Engineer: The target is the bacterial phosphocarrier protein HPr, with this sequence: MYSKNVTITNPTGLHARPASQFVQTAAKFASEILLVKNGNEINAKSIMGVMAGGLSQGTEIEIRANGADEQEAVDTLAALIENGFGE

The starting design is a 69-residue minibinder: SKRERDARLARDMMTVFDIAMDNLEAAGIKVGKKRGRLRRAFRRAVRRNKSEEKAVKIILKIVDDLIEQ

Structure prediction before any mutation:
């Protein structure tokens, strides 16, 4: 298991386009991937879970992955969030 | 332009729809033959409403209905 804490930086947060990009990237990894917000777990591979998760600008989350590619999964997804999805 | 913005919205919402259907199928929810009809109806609604908020509400309703079938 591997994890990182990140803060969502883009103005719109994980709405339609950023959420799609995030979920499609997460789906490329074999690991189970969770986003943890205030103790609540969101499946990072579920588009409706991600969009419904209240992941707005300024929200701190933990990206937690468990599997063969867990470190690459977390590092890649954290970089997407830190780069703000091009916003 | 307005045309470009509307086209991007439609493209983005169709991507969200397709991922949502894939998620349901991966979870064992039967979408099957309904998927094509639902997709066409959803695309028409997105093009008519031109609102991400309304589109997300429609997808949520579709997902809920498919789970409850």
């Amino acid at each position: 298991m591997y994890s990182k804490n990140v803060t969502i930086t883009n103005p719109t947060g994980l709405h339609a386009r950023p959420a799609s990009q995030f979920v499609q990237t997460a789906a490329k990894f074999a690991s189970e991937i969770l986003l943890v917000k205030n103790g609540n777990e969101i499946n990072a591979k579920s588009i409706m879970g991600v969009m419904a998760g209240g992941l707005s600008q300024g929200t701190e989350i933990e990206i937690r992955a468990n599997g063969a590619d867990e470190q690459e999964a977390v590092d890649t997804l954290a970089a997407l969030i830190e780069n703000g999805f091009g916003e | 332009s307005k045309r470009e913005r509307d086209a991007r919205l439609a493209r983005d919402m169709m991507t969200v729809f397709d991922i949502a259907m894939d998620n349901l199928e991966a979870a064992g929810i039967k979408v099957g033959k309904k998927r094509g009809r639902l997709r066409r109806a959803f695309r028409r609604a997105v093009r008519r409403n031109k609102s991400e908020e309304k589109a997300v509400k429609i997808i949520l309703k579709i997902v809920d209905d498919l789970i409850e079938q």

How does it sit on the target?

Analyst: Every structure and effect here is computed rather than measured, resting on how a structure prediction model rates the interface. The binder has three helices and meets HPr with the first and third. Along helix 1, Asp12 lies against target Arg17, Val16 touches target Ala16, Ile47 and Met51, and Ile19 rests on target Ser20, Gln24 and Ile47. Binder Asn23 hydrogen-bonds to the backbone of target Lys45 and Ile47, where a loop runs into a helix.

From helix 3, Glu52 hydrogen-bonds to target His15 and the backbone of target Ala16. Binder Val56 touches target Met51, and binder Ile59 touches target Met48. Each step is compared with the best design so far, called the template.

Engineer: What does I59L do?

Analyst: Predicted binding is improved, and Leu59 enters the template. This helix 3 position lies against target Met48 both before and after the mutation. Leucine is the same size as isoleucine but branches farther from the backbone, and it generally suits a helix better. It may fit the methionine more comfortably or steady the helix, though the contacts don't settle which.

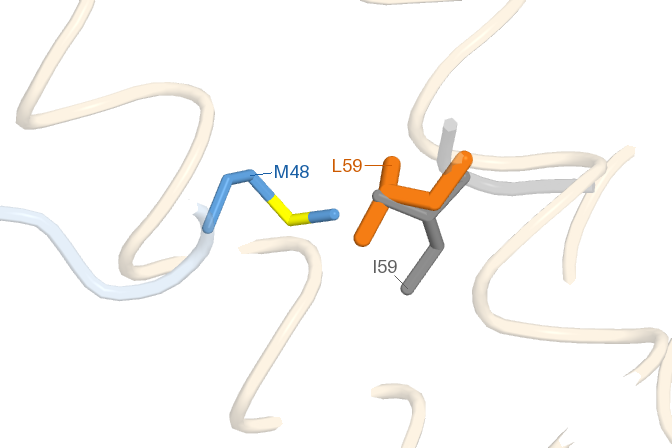
The I59L mutation beside target Met48, with the old side chain in gray, the new one in orange and the target residue in blue. The close-ups each come from a single predicted structure, whose polar contacts are dashed; a bond that most other predictions lack is treated as absent in the text.

Engineer: And N49V, in helix 2?

Analyst: That variant is predicted to bind more weakly, so Asn49 stays. Neither side chain makes lasting contact with HPr, and the interface offers no explanation. One possibility is that valine, branched close to the backbone, is a poor fit for the end of this helix.

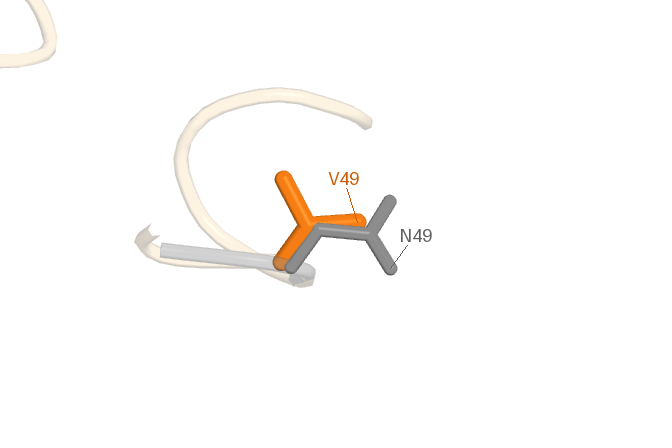
The N49V mutation, with no target residue near enough to draw.

Engineer: The next step combines R5A, N23E and R48K. How does it fare?

Analyst: The combination is predicted to destabilize the complex, and none of it is kept. Binder positions 5 and 48 have no steady hold on the target in either form. Glu23 keeps the hydrogen bond to the backbone of target Ile47 and loses the one to Lys45, instead touching and hydrogen-bonding to target Ser46. Binder Val63 also comes to rest on target Met48.

Asparagine's amide can both donate and accept hydrogen bonds, whereas a charged carboxylate only accepts, which could explain the lost link. With three mutations together, though, the decline can't be assigned to one.

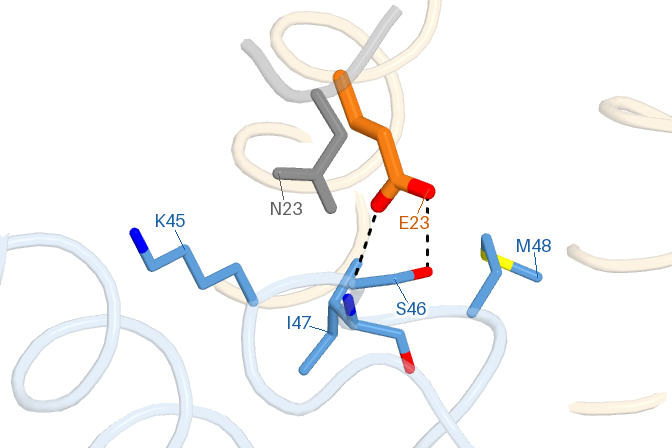
The N23E mutation with target Lys45, Ser46, Ile47 and Met48.

Engineer: What about D12H, I19V and L60F together?

Analyst: Predicted binding is greatly reduced, and the template stands. In the template, Asp12 meets target Arg17, Ile19 spans target Ser20, Gln24 and Ile47, and Leu60 on helix 3 touches target Met48. The model can't place the variant reliably, so its contacts are unknown. Removing a negative charge beside arginine, shortening a packing side chain or adding a bulky ring could each contribute.

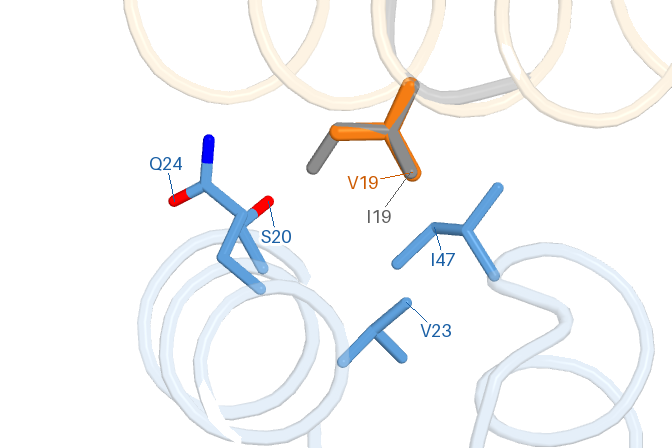
The I19V mutation, overlaid on the template's pose, with target Ser20, Val23, Gln24 and Ile47.

Engineer: How do R3E, I29V and E68R turn out?

Analyst: This variant is predicted to bind more tightly, and all three mutations join the template. Position 3 is in binder helix 1, position 29 in a loop and position 68 in helix 3. None has a steady target contact before or after, so contacts don't account for the gain. A negative charge near a helix's start and a positive one near its end generally stabilize it, so the benefit may come through the binder's own fold. No single mutation can be credited.

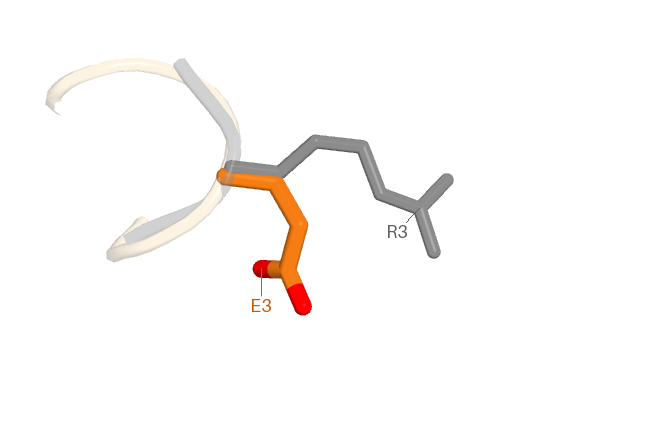
The R3E mutation, with no target residue within drawing range.

Engineer: What happens with N23D alone?

Analyst: The design is much less likely to bind, by the model, and Asn23 is retained. Aspartate still hydrogen-bonds to the backbone of target Ile47, but the bond to Lys45 disappears. Binder Val16 also loses its contact with target Met51. Since aspartate has nearly the shape of asparagine, the likely cause is chemical: a hydrogen-bond donor is gone, and a negative charge now sits near the target's backbone.

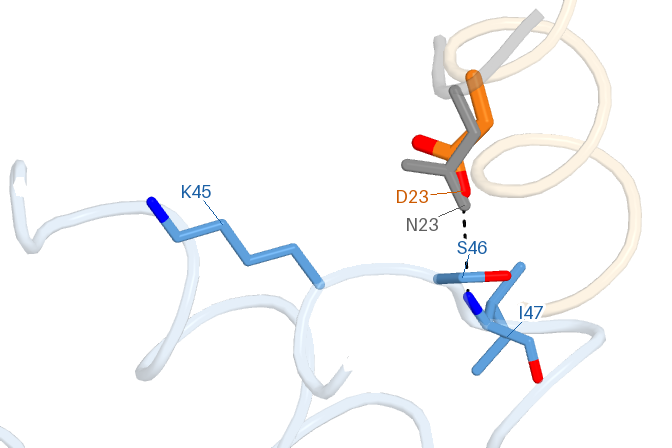
The N23D mutation with target Lys45, Ser46 and Ile47.

Engineer: Next come D12E, I19Y and N23Q, all on helix 1. What is the result?

Analyst: They are predicted to destabilize the complex severely and are not carried forward. The original residues engage target Arg17, the patch of Ser20, Gln24 and Ile47, and the backbone of Lys45 and Ile47. No dependable arrangement emerges for the variant. All three replacements are larger, so crowding along the helix is plausible, but this step doesn't separate their effects.

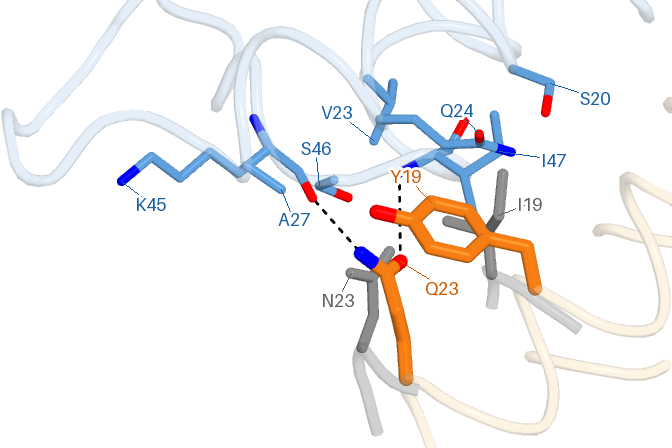
The I19Y and N23Q mutations with target Ser20, Val23, Gln24, Ala27, Lys45, Ser46 and Ile47.

Engineer: What does L60W do?

Analyst: It sharply reduces predicted binding, leaving the template as it is. Leu60 lies against target Met48, while with tryptophan the model finds no convincing position for the binder. The large, rigid ring may not fit between the binder's helices and that methionine. The earlier variant containing Phe60 is consistent with this, although it carries other mutations too.

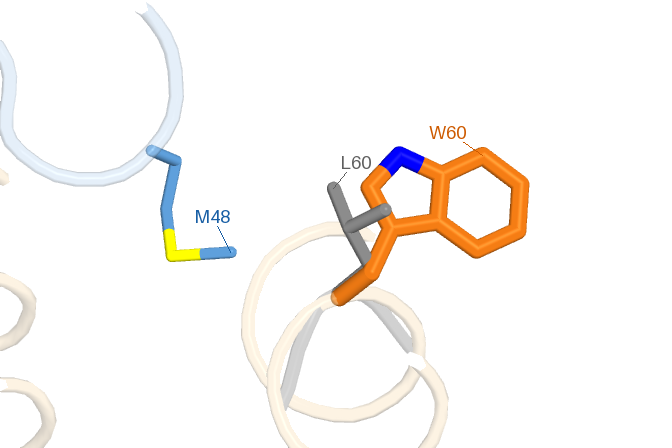
The L60W mutation, overlaid on the template's pose, beside target Met48.

Engineer: And N23M?

Analyst: The variant is predicted to bind far more weakly, so Asn23 stays. There is no trustworthy pose to inspect. Methionine lacks the amide that asparagine offers to the backbone of target Lys45 and Ile47, and I infer that a hydrophobic side chain leaves those polar groups without a good partner.

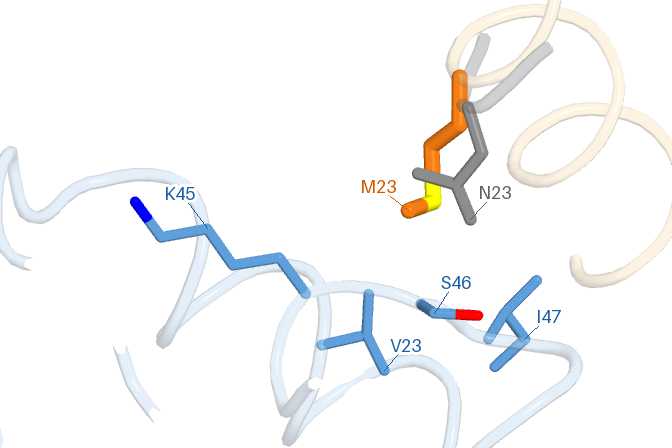
The N23M mutation with target Val23, Lys45, Ser46 and Ile47.

Engineer: How about L60K?

Analyst: Predicted binding is greatly improved, and Lys60 becomes part of the template. Where leucine rests against target Met48, lysine only grazes it, so added packing doesn't explain the gain. Lysine is flexible and can turn its charged tip toward water. It may leave Met48 more room, or suit a partly exposed position better than a hydrophobic residue does, but both ideas are inferences.

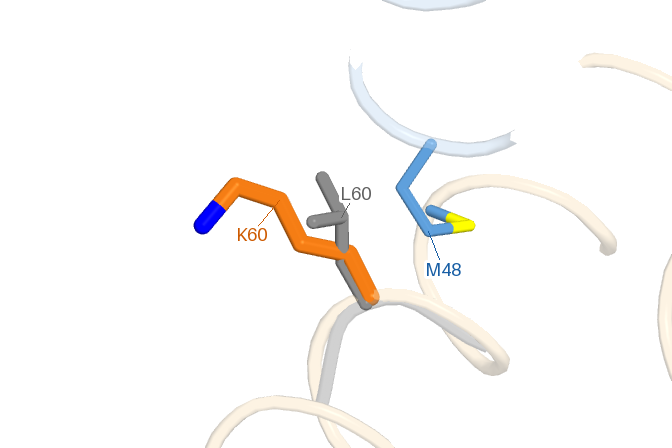
The L60K mutation beside target Met48.

Engineer: What does N23Q do by itself?

Analyst: Predicted binding is essentially unchanged, and the template keeps Asn23. Glutamine preserves the hydrogen bonds to the backbone of target Lys45 and Ile47 and also leans on Ile47. Binder Val63 picks up a contact with target Met48, yet the extra packing brings no clear benefit. The amide seems to matter more than the exact length. This also casts suspicion on D12E or I19Y in the earlier combination with N23Q, though the template differs.

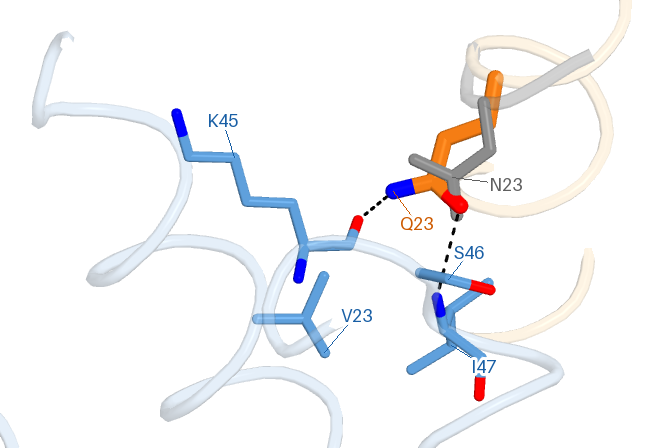
The N23Q mutation with target Val23, Lys45, Ser46 and Ile47.

Engineer: What comes of M13I, A20L and K60M in one step?

Analyst: By the model, that design is far less likely to bind, and it is set aside. In the template, Met13 on helix 1 brushes target Ala16. Ala20, on the same helix, sits against target Met48, which Lys60 touches lightly. The variant's placement is too uncertain to read. Leucine may overfill the space alanine occupies, and methionine removes the charge at position 60, but none of the three is tested alone.

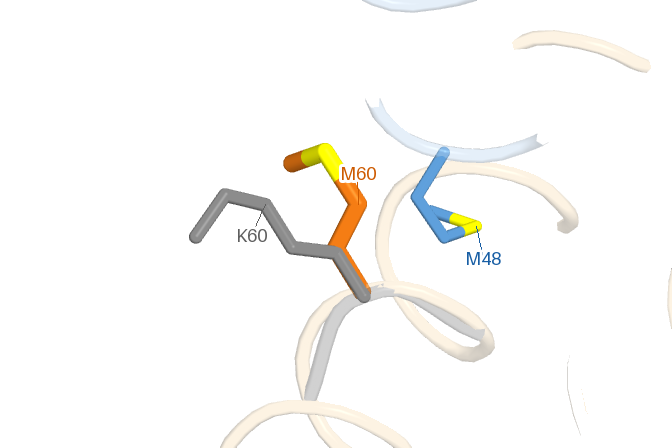
The K60M mutation, overlaid on the template's pose, beside target Met48.

Engineer: How does N23D behave on the current template?

Analyst: Predicted binding is reduced, though less steeply than before, and Asn23 remains. Again aspartate holds the backbone of target Ile47 and lets go of Lys45. Binder Val63 gains a contact with target Met48, which doesn't make up the difference. Seeing the same bond vanish on two templates supports the idea that this position needs a donor.

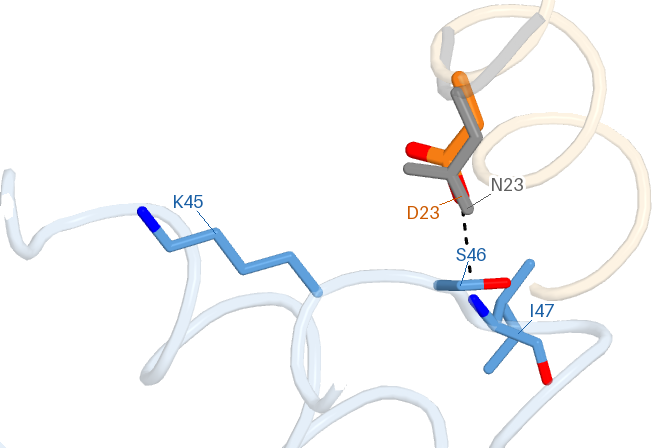
The N23D mutation beside target Lys45, Ser46 and Ile47.

Engineer: What is the effect of D12R?

Analyst: It is predicted to destabilize the complex strongly, so Asp12 is kept. Aspartate lies against target Arg17, and the arginine variant has no reliable docked position. The mutation puts a longer, positive side chain next to a positive target residue. Repulsion is a reasonable inference, although size may matter too.

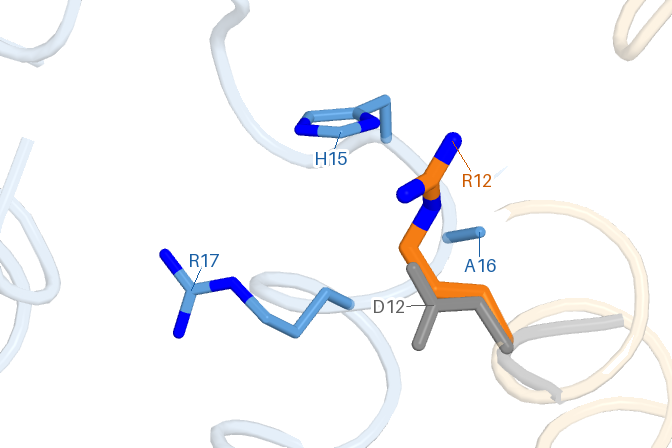
The D12R mutation, overlaid on the template's pose, with target His15, Ala16 and Arg17.

Engineer: And N23H?

Analyst: Much weaker binding is predicted, and the template doesn't change. Histidine touches target Ile47, but the backbone hydrogen bonds to Lys45 and Ile47 are gone, and binder Ala20 loses contact with target Met48. Histidine can donate and accept hydrogen bonds, so that ability alone appears insufficient. Its ring probably can't present those groups at the angles an amide can.

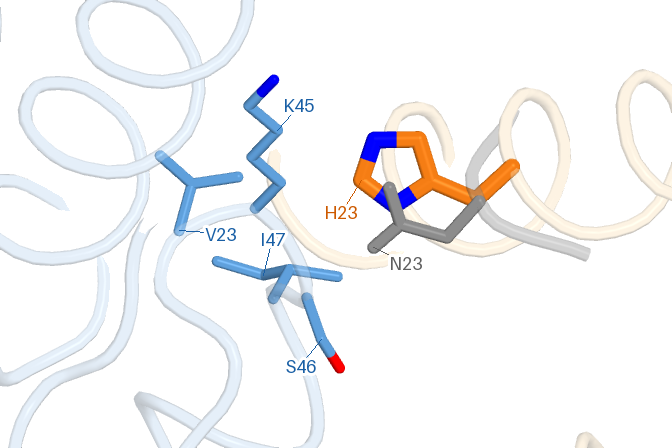
The N23H mutation with target Val23, Lys45, Ser46 and Ile47.

Engineer: What about D12E, V16E and K60L together?

Analyst: Predicted binding is heavily reduced, and none is adopted. The template has Asp12 against target Arg17, Val16 against target Ala16 and Met51, and Lys60 just reaching target Met48. The model gives no credible pose for the variant. Glu16 would bring a charge onto a hydrophobic patch, K60L reverses an earlier gain, and Glu12 lengthens the acidic side chain. Their individual shares are unknown.

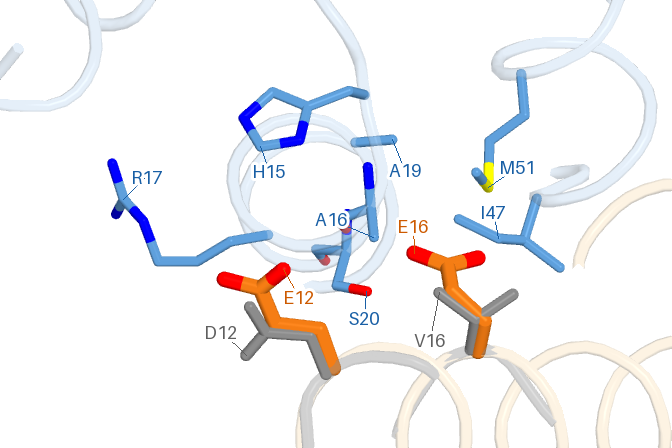
The V16E and D12E mutations, overlaid on the template's pose, with target His15, Ala16, Arg17, Ala19, Ser20, Ile47 and Met51.

Engineer: Which design ranks highest overall?

Analyst: The one carrying R3E, I29V, I59L, L60K and E68R, which is predicted to bind far more tightly than the start and has a confidently modelled interface. Its sequence is: SKEERDARLARDMMTVFDIAMDNLEAAGVKVGKKRGRLRRAFRRAVRRNKSEEKAVKILKKIVDDLIRQ

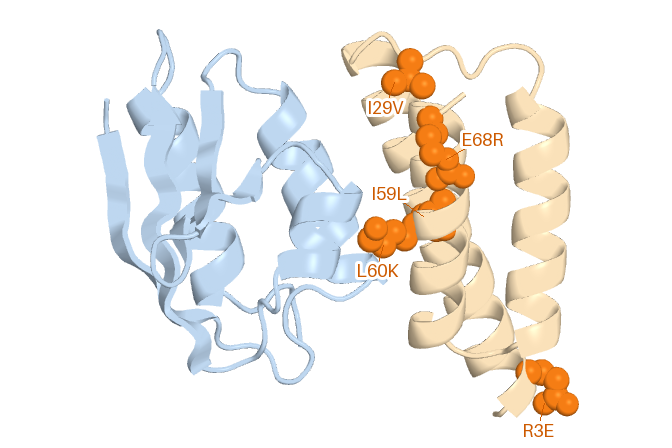
The whole final complex, with the target in pale blue, the binder in pale orange and the side chains that differ from the start as orange spheres.

Engineer: So what does HPr want from a binder?

Analyst: The predictions favor compact hydrophobic side chains over its helices: binder Val16 on target Ala16 and Met51, binder Ile19 on target Ser20, Gln24 and Ile47, and binder Ala20 and Leu59 on target Met48. Positions 16, 19 and 20 change only in combinations, so their exact requirements are less certain.

Polar contacts flank that patch. Binder position 23 does best with a neutral amide, asparagine or glutamine, bonding to the backbone of target Lys45 and Ile47. Binder Asp12 suits target Arg17, and binder Glu52 hydrogen-bonds to target His15 and the Ala16 backbone, though it is never varied. At binder position 60, the model prefers lysine to leucine.

The predictions argue against an acid, methionine or histidine at binder position 23, arginine at 12, tryptophan at 60 and, away from the interface, valine at 49.